Scientist: The target is a phosphatase PAP2 family protein from a Bacillota bacterium, and the chain shown may be only one domain of it. The binder is a 63-residue minibinder.

Target: MAAIRSSDEWLFRLLNTRFRCRLLDKISVWITHTGSAGFTIGITLASVLAGLYERRNYLVAGSRAFAALAGSSLVSHIVKRLVNRPRPIFRLDHIRTFNVPICAYSFPSGHTTASFAVGVSYALAFPAYSTLWLLWAALVGWSRIYVGVHYPSDVLAGGLVGTFFAYLSRQLIPGFF

Starting binder: SPENMSPEQKKAYDAESAKLMKAMEATRKKVFAAGKNGEGTPEFKALVAEFLKLHAEKYALDQ

Predicted starting complex, target first:
Amino acid sequence: MAAIRSSDEWLFRLLNTRFRCRLLDKISVWITHTGSAGFTIGITLASVLAGLYERRNYLVAGSRAFAALAGSSLVSHIVKRLVNRPRPIFRLDHIRTFNVPICAYSFPSGHTTASFAVGVSYALAFPAYSTLWLLWAALVGWSRIYVGVHYPSDVLAGGLVGTFFAYLSRQLIPGFF
Amino acid sequence: SPENMSPEQKKAYDAESAKLMKAMEATRKKVFAAGKNGEGTPEFKALVAEFLKLHAEKYALDQ
């Protein structure tokens, strides 16, 4: 536990304070908002709607992604309250913070959970675009550390939860539309 | 929004922003002190909630 905590803080400081520039400041704020509930729900609903009119594989992918998003969000909500981990701003001095919305609970990262739930679901549905989706989800995760709201372990756990629900929703929701 | 402010609006924004930032940092230092007694205490949780309230006010000011 102590070795994980010191590695967590070290990597946080590397990405938050040392490995930074003005361009990354702007990119991180933009990317981090694409992991928000509004944006991720919007993508999955747009996919479902497109599937009703044009491409039925978007209907299946969007339904699976939305289910993964819903399931992973529920688990994330429960885990946040059980773990009740303070965010870096409440533990660490001399960090950089950005004007983004936060709540009390650090673990796991909700934005990272959502972006991996959606990103892995679409990567599985559209293998030709898998690099794009997985890179996007990873960049959302990175952005949460960069803007100073999450530890790397929060992001890793969020990614695992989101990924698990992407695979689970694929198993539970049939693709025969 | 900050980009459309008159000089008087900018001055009022700067004053309110500075007031909120000062309050947030003061509260944050109290959180550090309370954390030494444990992060599960009612005192620690109350101070975190106070910081989050100020943070939300600052976020709303900047919209």

How does the starting design sit?

Colleague: It lays two helices and the loop between them across target residues 84 to 104, mostly loop plus a short helical stretch at Ile89, Phe90 and Arg91. On binder helix 1, Arg28 hydrogen-bonds to the backbone of target Ile89 and Leu92 and forms a salt bridge with target Asp93, while Val31 and Phe32 cover target Phe90. Glu25 is less comfortable, a negative charge near Asp93. In the binder's loop, Glu39 pairs with target Arg91. On helix 2, Phe44, Val48, Phe51, Leu52, His55 and Tyr59 run along the target from Pro86 to Ile102, and Asp62 hydrogen-bonds to target Asn99.

Scientist: How solid is all this?

Colleague: It is all computed, poses and outcomes alike: a structure prediction model scores each interface, and nothing is measured. Whether any of these designs really binds is unknown.

Scientist: The first step pairs F32W with E39A. Phe32 lies against target Phe90, Arg91, Leu92 and Asp93; Glu39 touches Pro86 and salt-bridges Arg91. Does the pair make this a better or a worse binder?

Colleague: A much worse one, by prediction, so the starting design stays the working design. The model finds no reliable pose, so there are no new contacts to read. One likely factor is that alanine at 39 has no charge to offer target Arg91, but the two changes can't be separated.

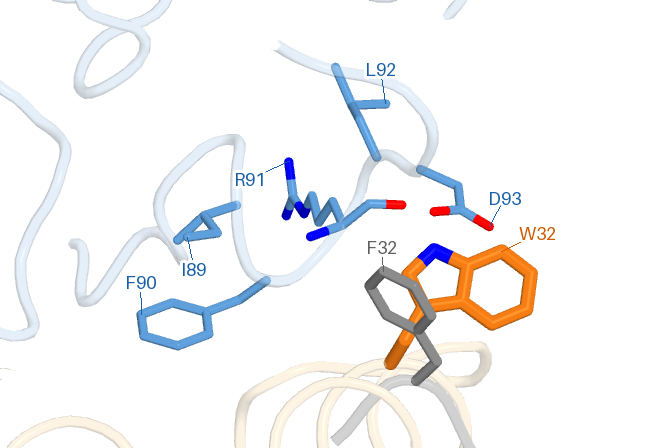
Close-up of F32W, with the old side chain in gray, the new one in orange and target residues Ile89, Phe90, Arg91, Leu92 and Asp93 in blue. In every panel, a dashed line is a polar contact in that particular model; a bond that most other predictions lack is treated as absent in the text.

Scientist: What happens to binding if we go with E39K and K45E? Glu39 has that salt bridge to target Arg91, and Lys45, early in helix 2, only grazes target Asn84.

Colleague: It gets far weaker in the model, and neither change is kept. Lys39 still rests on target Pro86, but the salt bridge is gone, and Glu45 picks up a hydrogen bond to target Tyr105. The probable trouble is at 39, where a positive side chain now faces a positive arginine.

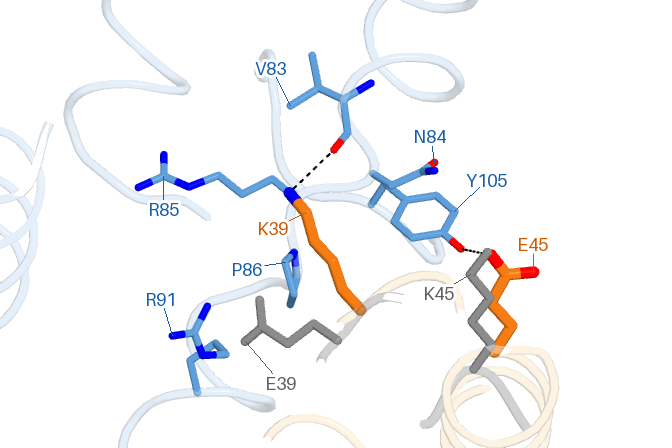
Close-up of E39K and K45E near target residues Asn84, Pro86, Arg91 and Tyr105.

Scientist: Are V31D and H55Q changes I'd regret ordering? Val31 packs against target Phe90 from helix 1, and His55 against target Ile102 from helix 2.

Colleague: Probably, since predicted binding drops sharply. The working design is unchanged. The model can't place this variant with confidence. Aspartate would put a negative charge against the greasy ring of Phe90, which may be part of the problem; the share due to Gln55 is unknown.

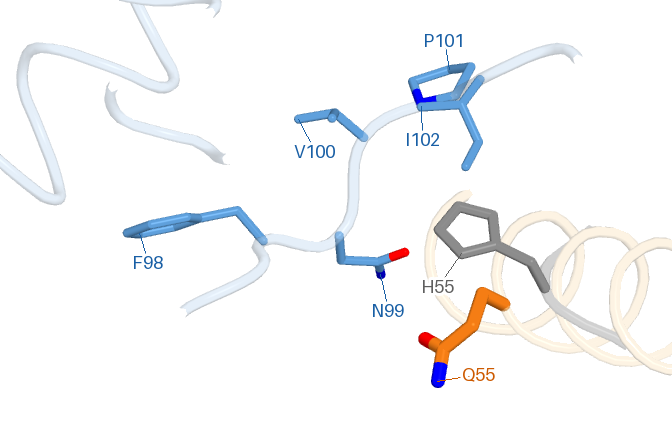
Close-up of H55Q, laid onto the earlier pose, near target residues Asn99, Val100, Pro101 and Ile102.

Scientist: Would you expect R28V with H55M to loosen the hold? Arg28 carries the backbone hydrogen bonds and the salt bridge to target Asp93, and His55 still covers Ile102.

Colleague: Yes, the predicted hold loosens badly, and both changes are dropped. No trustworthy arrangement comes out of the model. Valine can neither hydrogen-bond through its side chain nor pair with Asp93, which is a plausible reason, though Met55 changes at the same time.

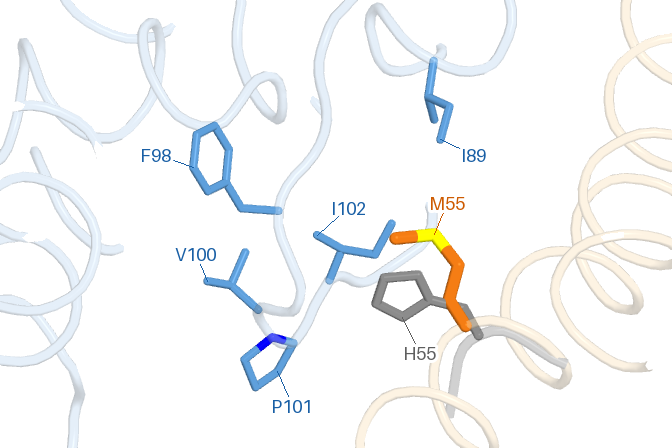
Close-up of H55M, laid onto the earlier pose, near target residues Val100, Pro101 and Ile102.

Scientist: Were the binder to carry F32M, F51Q and L52I together, how would it fare? Phe32 spans target Phe90 to Asp93, Phe51 covers Ile89 and Phe90, and Leu52 reaches Phe90, Ile102, Cys103 and Ala104.

Colleague: Likely far worse than the working design, which stands. The predicted pose is too uncertain to interpret. Glutamine at 51 swaps an aromatic ring for a polar chain beside two greasy target residues, a likely cost, but three changes at once leave the blame open.

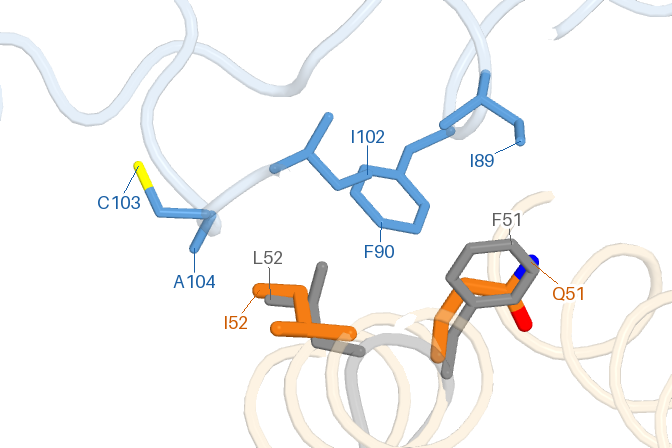
Close-up of F51Q and L52I, laid onto the earlier pose, near target residues Ile89, Phe90, Ile102, Cys103 and Ala104.

Scientist: Next, E39Q with Y59L. Glu39 is the salt-bridge partner of target Arg91, and Tyr59, near the end of helix 2, lies on target Asn99, Val100 and Pro101. Better binder or worse?

Colleague: Worse, the model says, though not drastically, and neither change is carried forward. Gln39 still touches target Pro86 and Arg91, and Leu59 keeps all three of tyrosine's neighbors. What visibly disappears is the charge pairing at 39, so that is the likelier loss.

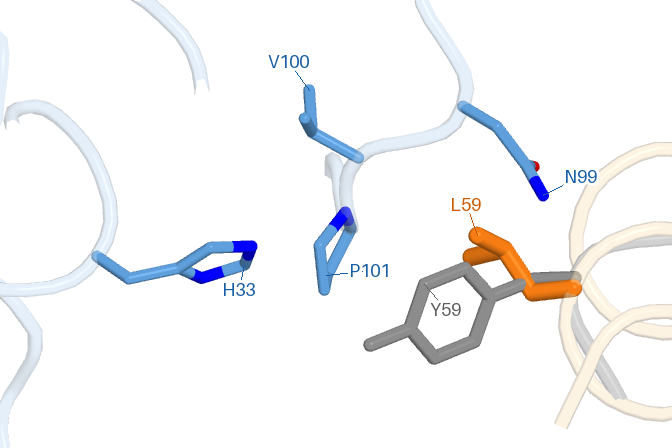
Close-up of Y59L near target residues His33, Asn99, Val100 and Pro101.

Scientist: And if we go with H55L and Y59W? His55 sits on target Ile102, and Tyr59 on Asn99, Val100 and Pro101.

Colleague: Predicted binding improves, and both changes join the working design. Leu55 now touches target Asn99 as well as Ile102. Trp59 keeps only Pro101, Lys58 gains contact with Asn99, and Asp62 loses its hydrogen bond there. Leucine is greasier than histidine and probably suits Ile102 better, but the gain belongs to the pair.

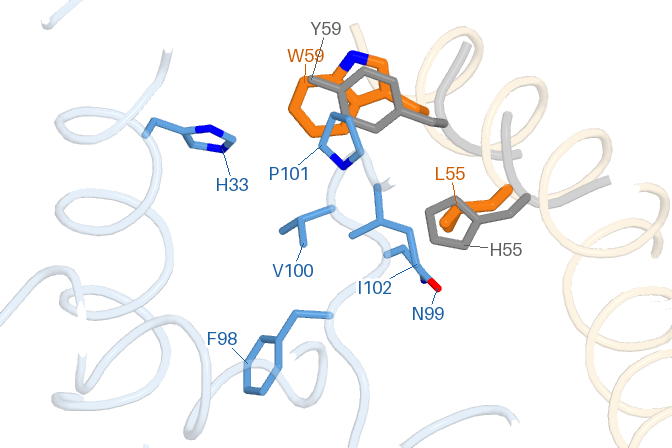
Close-up of H55L and Y59W near target residues Asn99, Val100, Pro101 and Ile102.

Scientist: Would I regret V31I with F51Y? Val31 touches target Phe90, and Phe51 touches Ile89 and Phe90.

Colleague: No, binding is predicted to improve, so Ile31 and Tyr51 are both kept. Each new side chain meets exactly the same target residues as the old one. Tyrosine keeps the aromatic ring, but the contacts don't explain why the pair does better.

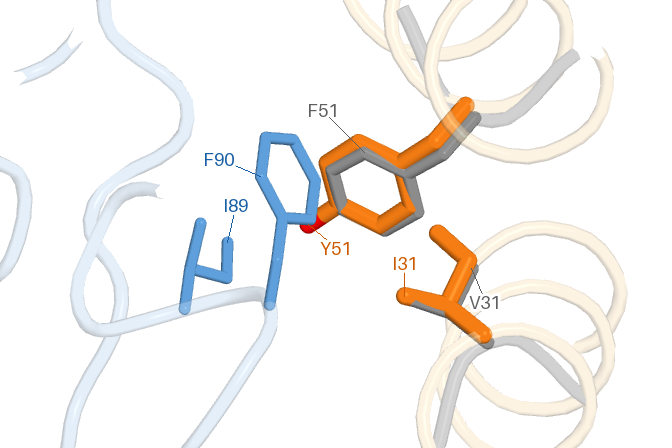
Close-up of V31I and F51Y near target residues Ile89 and Phe90.

Scientist: Does L55N with W59Y loosen the hold? Leu55 packs against target Asn99 and Ile102, and Trp59 now leans on target His33 and Pro101.

Colleague: Yes, by a lot in the prediction, and the working design keeps Leu55 and Trp59. Asn55 has only faint contact with target residues 99 to 102. Tyr59 rests on Asn99 and Pro101, and its backbone hydrogen-bonds to Asn99. The likely weak point is asparagine, too polar to replace leucine against Ile102.

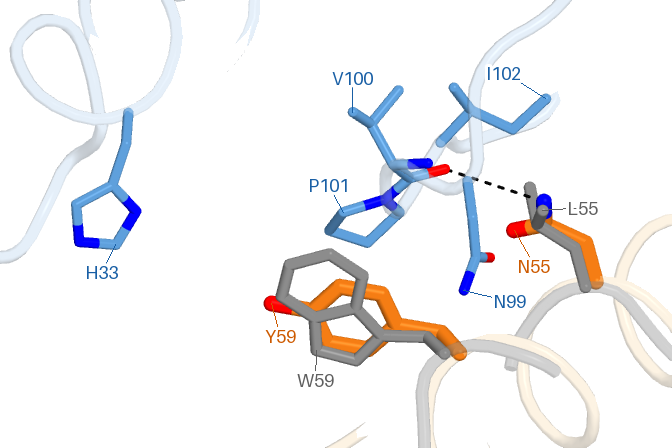
Close-up of L55N and W59Y near target residues His33, Asn99, Pro101 and Ile102.

Scientist: Suppose the binder carries R28Y and W59Q. Arg28 holds target Ile89, Leu92 and Asp93, and Trp59 covers His33 and Pro101. How does it compare?

Colleague: Likely far worse than the working design, so both changes are rejected. The model gives no dependable pose. Tyrosine lacks the positive charge that pairs with Asp93, which may well matter here, though Gln59 could contribute too.

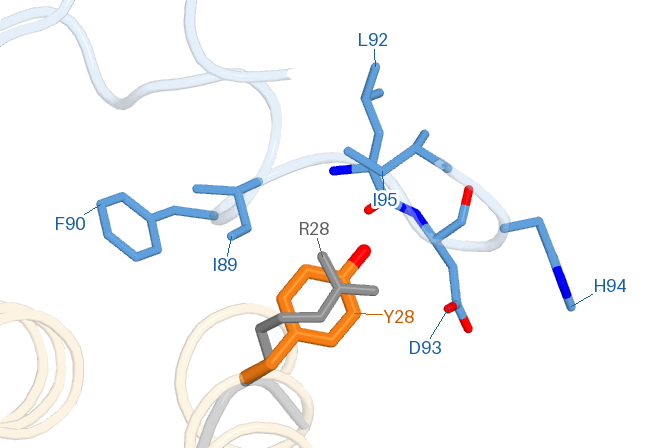
Close-up of R28Y, laid onto the earlier pose, near target residues Ile89, Leu92 and Asp93.

Scientist: Now three together: R28L, F32L and L55F. They replace the arginine bound to target Asp93, the phenylalanine over Phe90 to Asp93, and the leucine on Asn99 and Ile102. Better or worse?

Colleague: Much worse, as predicted, and none is kept. With the pose unresolved, the new contacts can't be described. Leucine at 28 again removes the charge facing Asp93, a reasonable suspect, but nothing here isolates it.

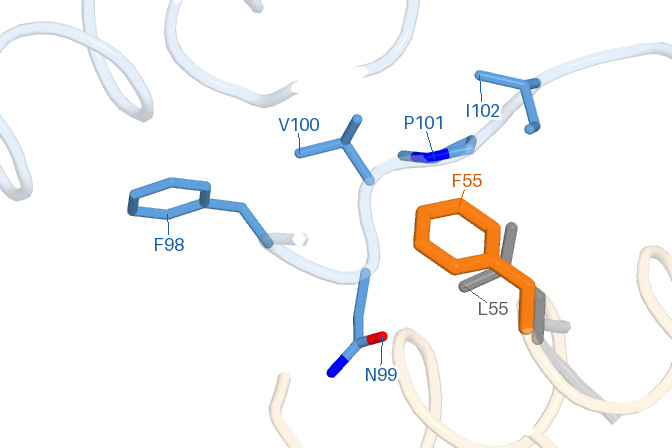
Close-up of L55F, laid onto the earlier pose, near target residues Asn99, Val100, Pro101 and Ile102.

Scientist: What does binding do with I31L, F32I and E39I? Ile31 touches target Phe90, Phe32 covers Phe90 through Asp93, and Glu39 has Pro86 and the Arg91 salt bridge.

Colleague: It weakens severely in the model, and the working design stays put. Leu31 still meets Phe90. Ile32 keeps Arg91, Leu92 and Asp93 but loses Phe90. Ile39 keeps only Pro86. An uncharged residue at 39 leaves Arg91 without its partner, which probably hurts, though the other two changes may add to it.

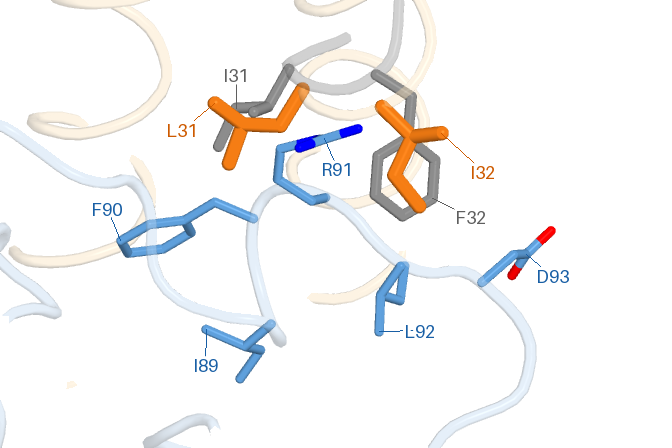
Close-up of I31L and F32I near target residues Phe90, Arg91, Leu92 and Asp93.

Scientist: Is F32L with L55T one to regret? Phe32 has the same four target neighbors, and Leu55 still sits on Asn99 and Ile102.

Colleague: Probably; predicted binding gets worse, and neither change is adopted. Leu32 loses Phe90 but keeps the other three. Thr55 barely reaches Asn99 and leaves Ile102 altogether. Binder Lys36 also ends up near target Arg5, like charge to like. Threonine is smaller and more polar than leucine, a likely part of the loss.

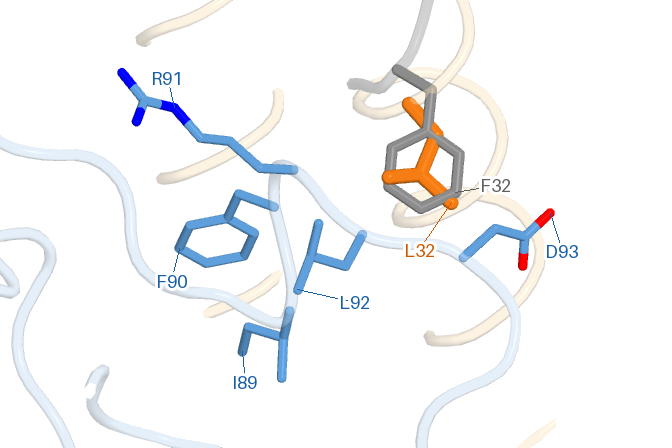
Close-up of F32L near target residues Phe90, Arg91, Leu92 and Asp93.

Scientist: Would M24I, I31T and Y51A loosen things? Met24, on helix 1, only brushes target Asn99; Ile31 touches Phe90; Tyr51 covers Ile89 and Phe90.

Colleague: Yes, the modelled hold is weaker, and all three are left out. Ile24 has no steady contact. Thr31 stays on Phe90 and its side chain hydrogen-bonds to that residue's backbone. Ala51 keeps Phe90 but loses Ile89. Elsewhere, Trp59 and Asp62 gain contacts around Asn99, while Arg28 loses its salt bridge and Leu55 its packing. The missing aromatic ring at 51 is a plausible cause, not a proven one.

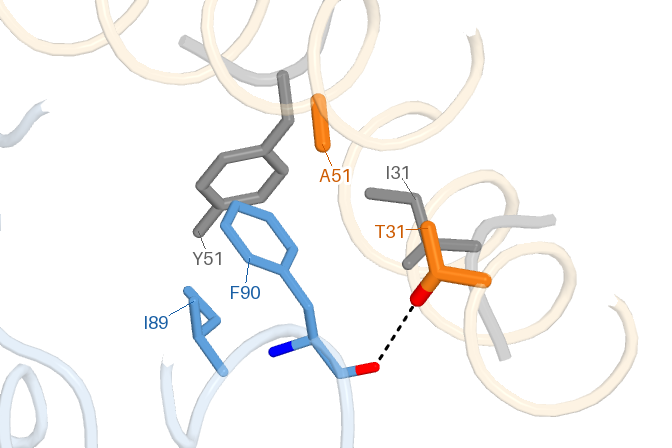
Close-up of I31T and Y51A near target residues Ile89 and Phe90.

Scientist: Were the binder to carry I31T, F32I and W59Y, how would it fare? Ile31 is on target Phe90, Phe32 on Phe90 to Asp93, and Trp59 on His33 and Pro101.

Colleague: Likely better than the working design, which now takes on all three. Thr31 still touches Phe90, Ile32 keeps all four of phenylalanine's neighbors, and Tyr59 keeps Pro101 but not His33. The contacts don't account for the gain. They do suggest that the smaller Ile32 can cover this patch.

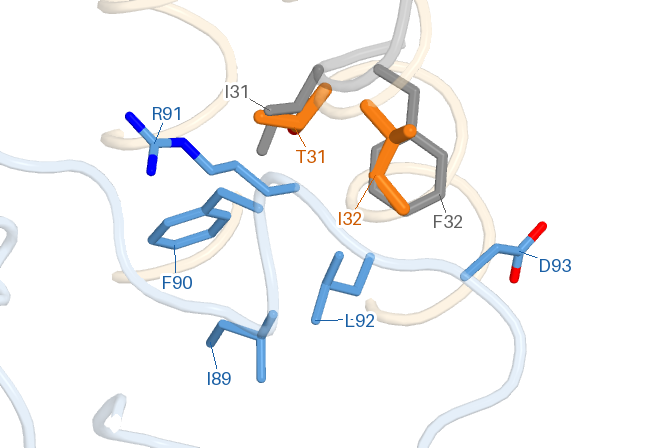
Close-up of I31T and F32I near target residues Phe90, Arg91, Leu92 and Asp93.

Scientist: How about E39D with L55R? Glu39 now packs on both target Pro86 and Arg91 besides its salt bridge, and Leu55 lies on Asn99 and Ile102. Better or worse?

Colleague: A far worse binder, on the model's reckoning, so Glu39 and Leu55 remain. Again the model commits to no pose. Arginine would bring a charge to the spot where leucine meets greasy Ile102, a likely mismatch, but the shorter Asp39 may also cost something.

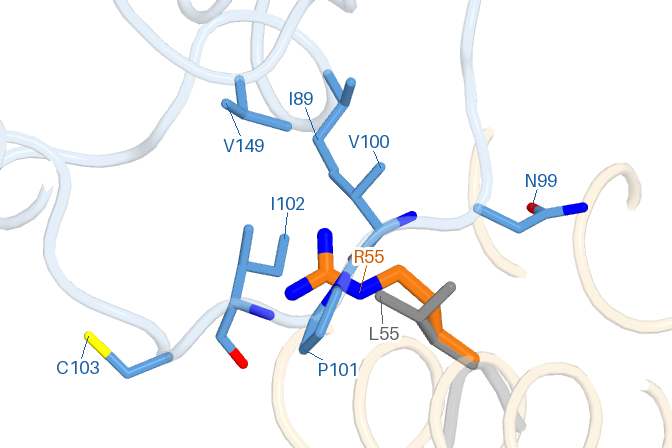
Close-up of L55R, laid onto the earlier pose, near target residues Asn99, Val100, Pro101 and Ile102.

Scientist: And binding with R28N and K58R? Arg28 has its hydrogen bonds and salt bridge, and Lys58, on helix 2, packs on target Asn99.

Colleague: It gets weaker, according to the prediction, and neither change is kept. Asn28 holds one hydrogen bond, to the backbone of Ile89, and loses Leu92 and Asp93. Arg58 stays on Asn99. Nearby, Phe44 gains Phe90 while Val48 loses Ala104. Asparagine is shorter and uncharged, which probably explains much of the drop.

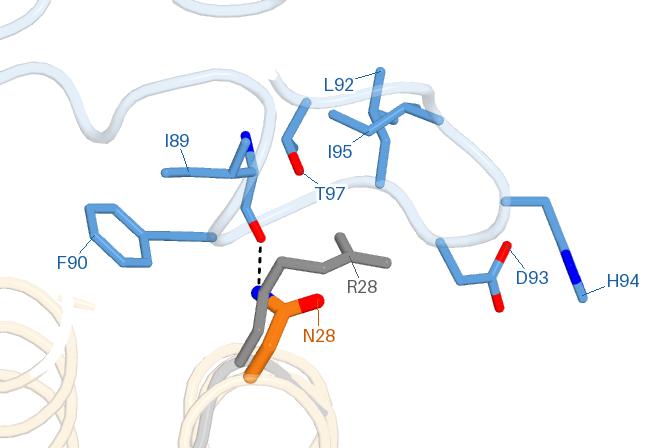
Close-up of R28N near target residues Ile89, Leu92 and Asp93.

Scientist: Would I regret M24I, K29L and E39Q? Met24 and Lys29, both on helix 1, only skim target Asn99 and Asp93, while Glu39 holds Pro86 and Arg91.

Colleague: Probably, as predicted binding falls steeply, and the working design is untouched. No pose is firm enough to compare contacts. Neutral Gln39 can't form the salt bridge with Arg91, the likeliest factor, though the other two changes aren't ruled out.

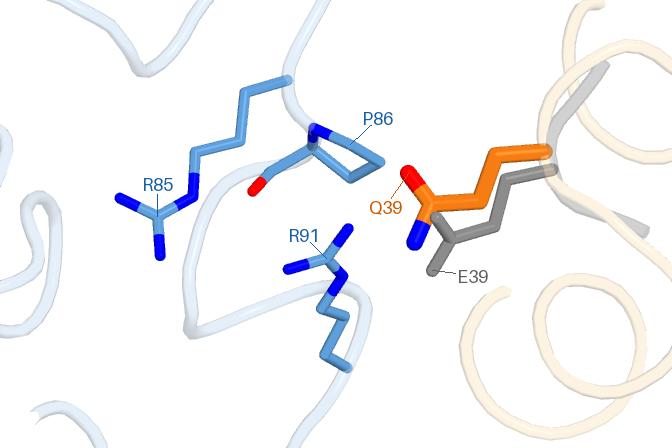
Close-up of E39Q, laid onto the earlier pose, near target residues Pro86 and Arg91.

Scientist: So which design is best overall?

Colleague: The one that came out of I31T, F32I and W59Y. Against the start it carries V31T, F32I, F51Y and H55L, with Tyr59 back to its original identity. It is predicted to be far better than the starting design, with a confident modelled interface.

Final binder: SPENMSPEQKKAYDAESAKLMKAMEATRKKTIAAGKNGEGTPEFKALVAEYLKLLAEKYALDQ

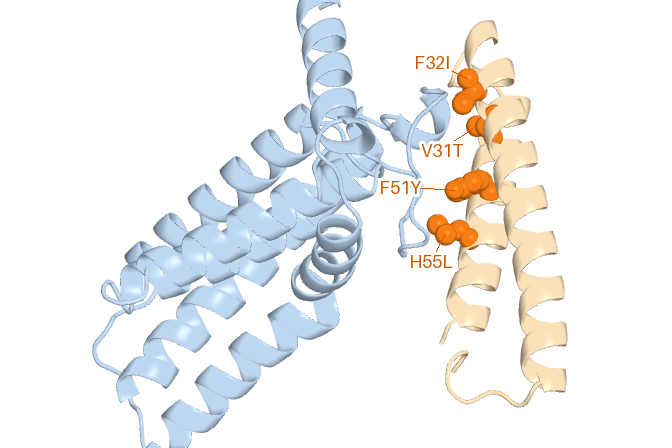
The whole final complex, with the target in pale blue, the binder in pale orange and the side chains that differ from the start as orange spheres.

Scientist: What does this target want from a binder, then?

Colleague: The predictions favor a charged residue at each end of the Ile89 to Asp93 stretch. Position 28 wants arginine, for target Asp93 and the nearby backbone; valine, tyrosine, leucine and asparagine all come with losses. Position 39 wants glutamate, for Arg91. Neutral or positive replacements do worse, and so does the set with shorter aspartate. Every one of those sets includes other changes, so the pattern is suggestive, not proof.

Scientist: And between the charges?

Colleague: Mostly greasy contact. Position 51 favors an aromatic ring over target Ile89 and Phe90, with tyrosine in the best design. Position 55 favors leucine against Ile102; the sets with polar, charged or bulkier aromatic replacements all fall. Position 32 accepts isoleucine in the best set, while the sets with tryptophan, methionine or leucine do worse. Position 31 tolerates valine, isoleucine or threonine beside Phe90, but a negative charge there looks risky. Position 59 works as tyrosine or tryptophan near Pro101. Leu52 is best left alone, since its only replacement came in a failing set.

Scientist: So what should I avoid?

Colleague: Removing the charge at 28 or 39, putting polar or charged groups at 55, and stripping the ring from 51. Glu25, still close to target Asp93 with the same charge, is an open question that none of these changes addresses.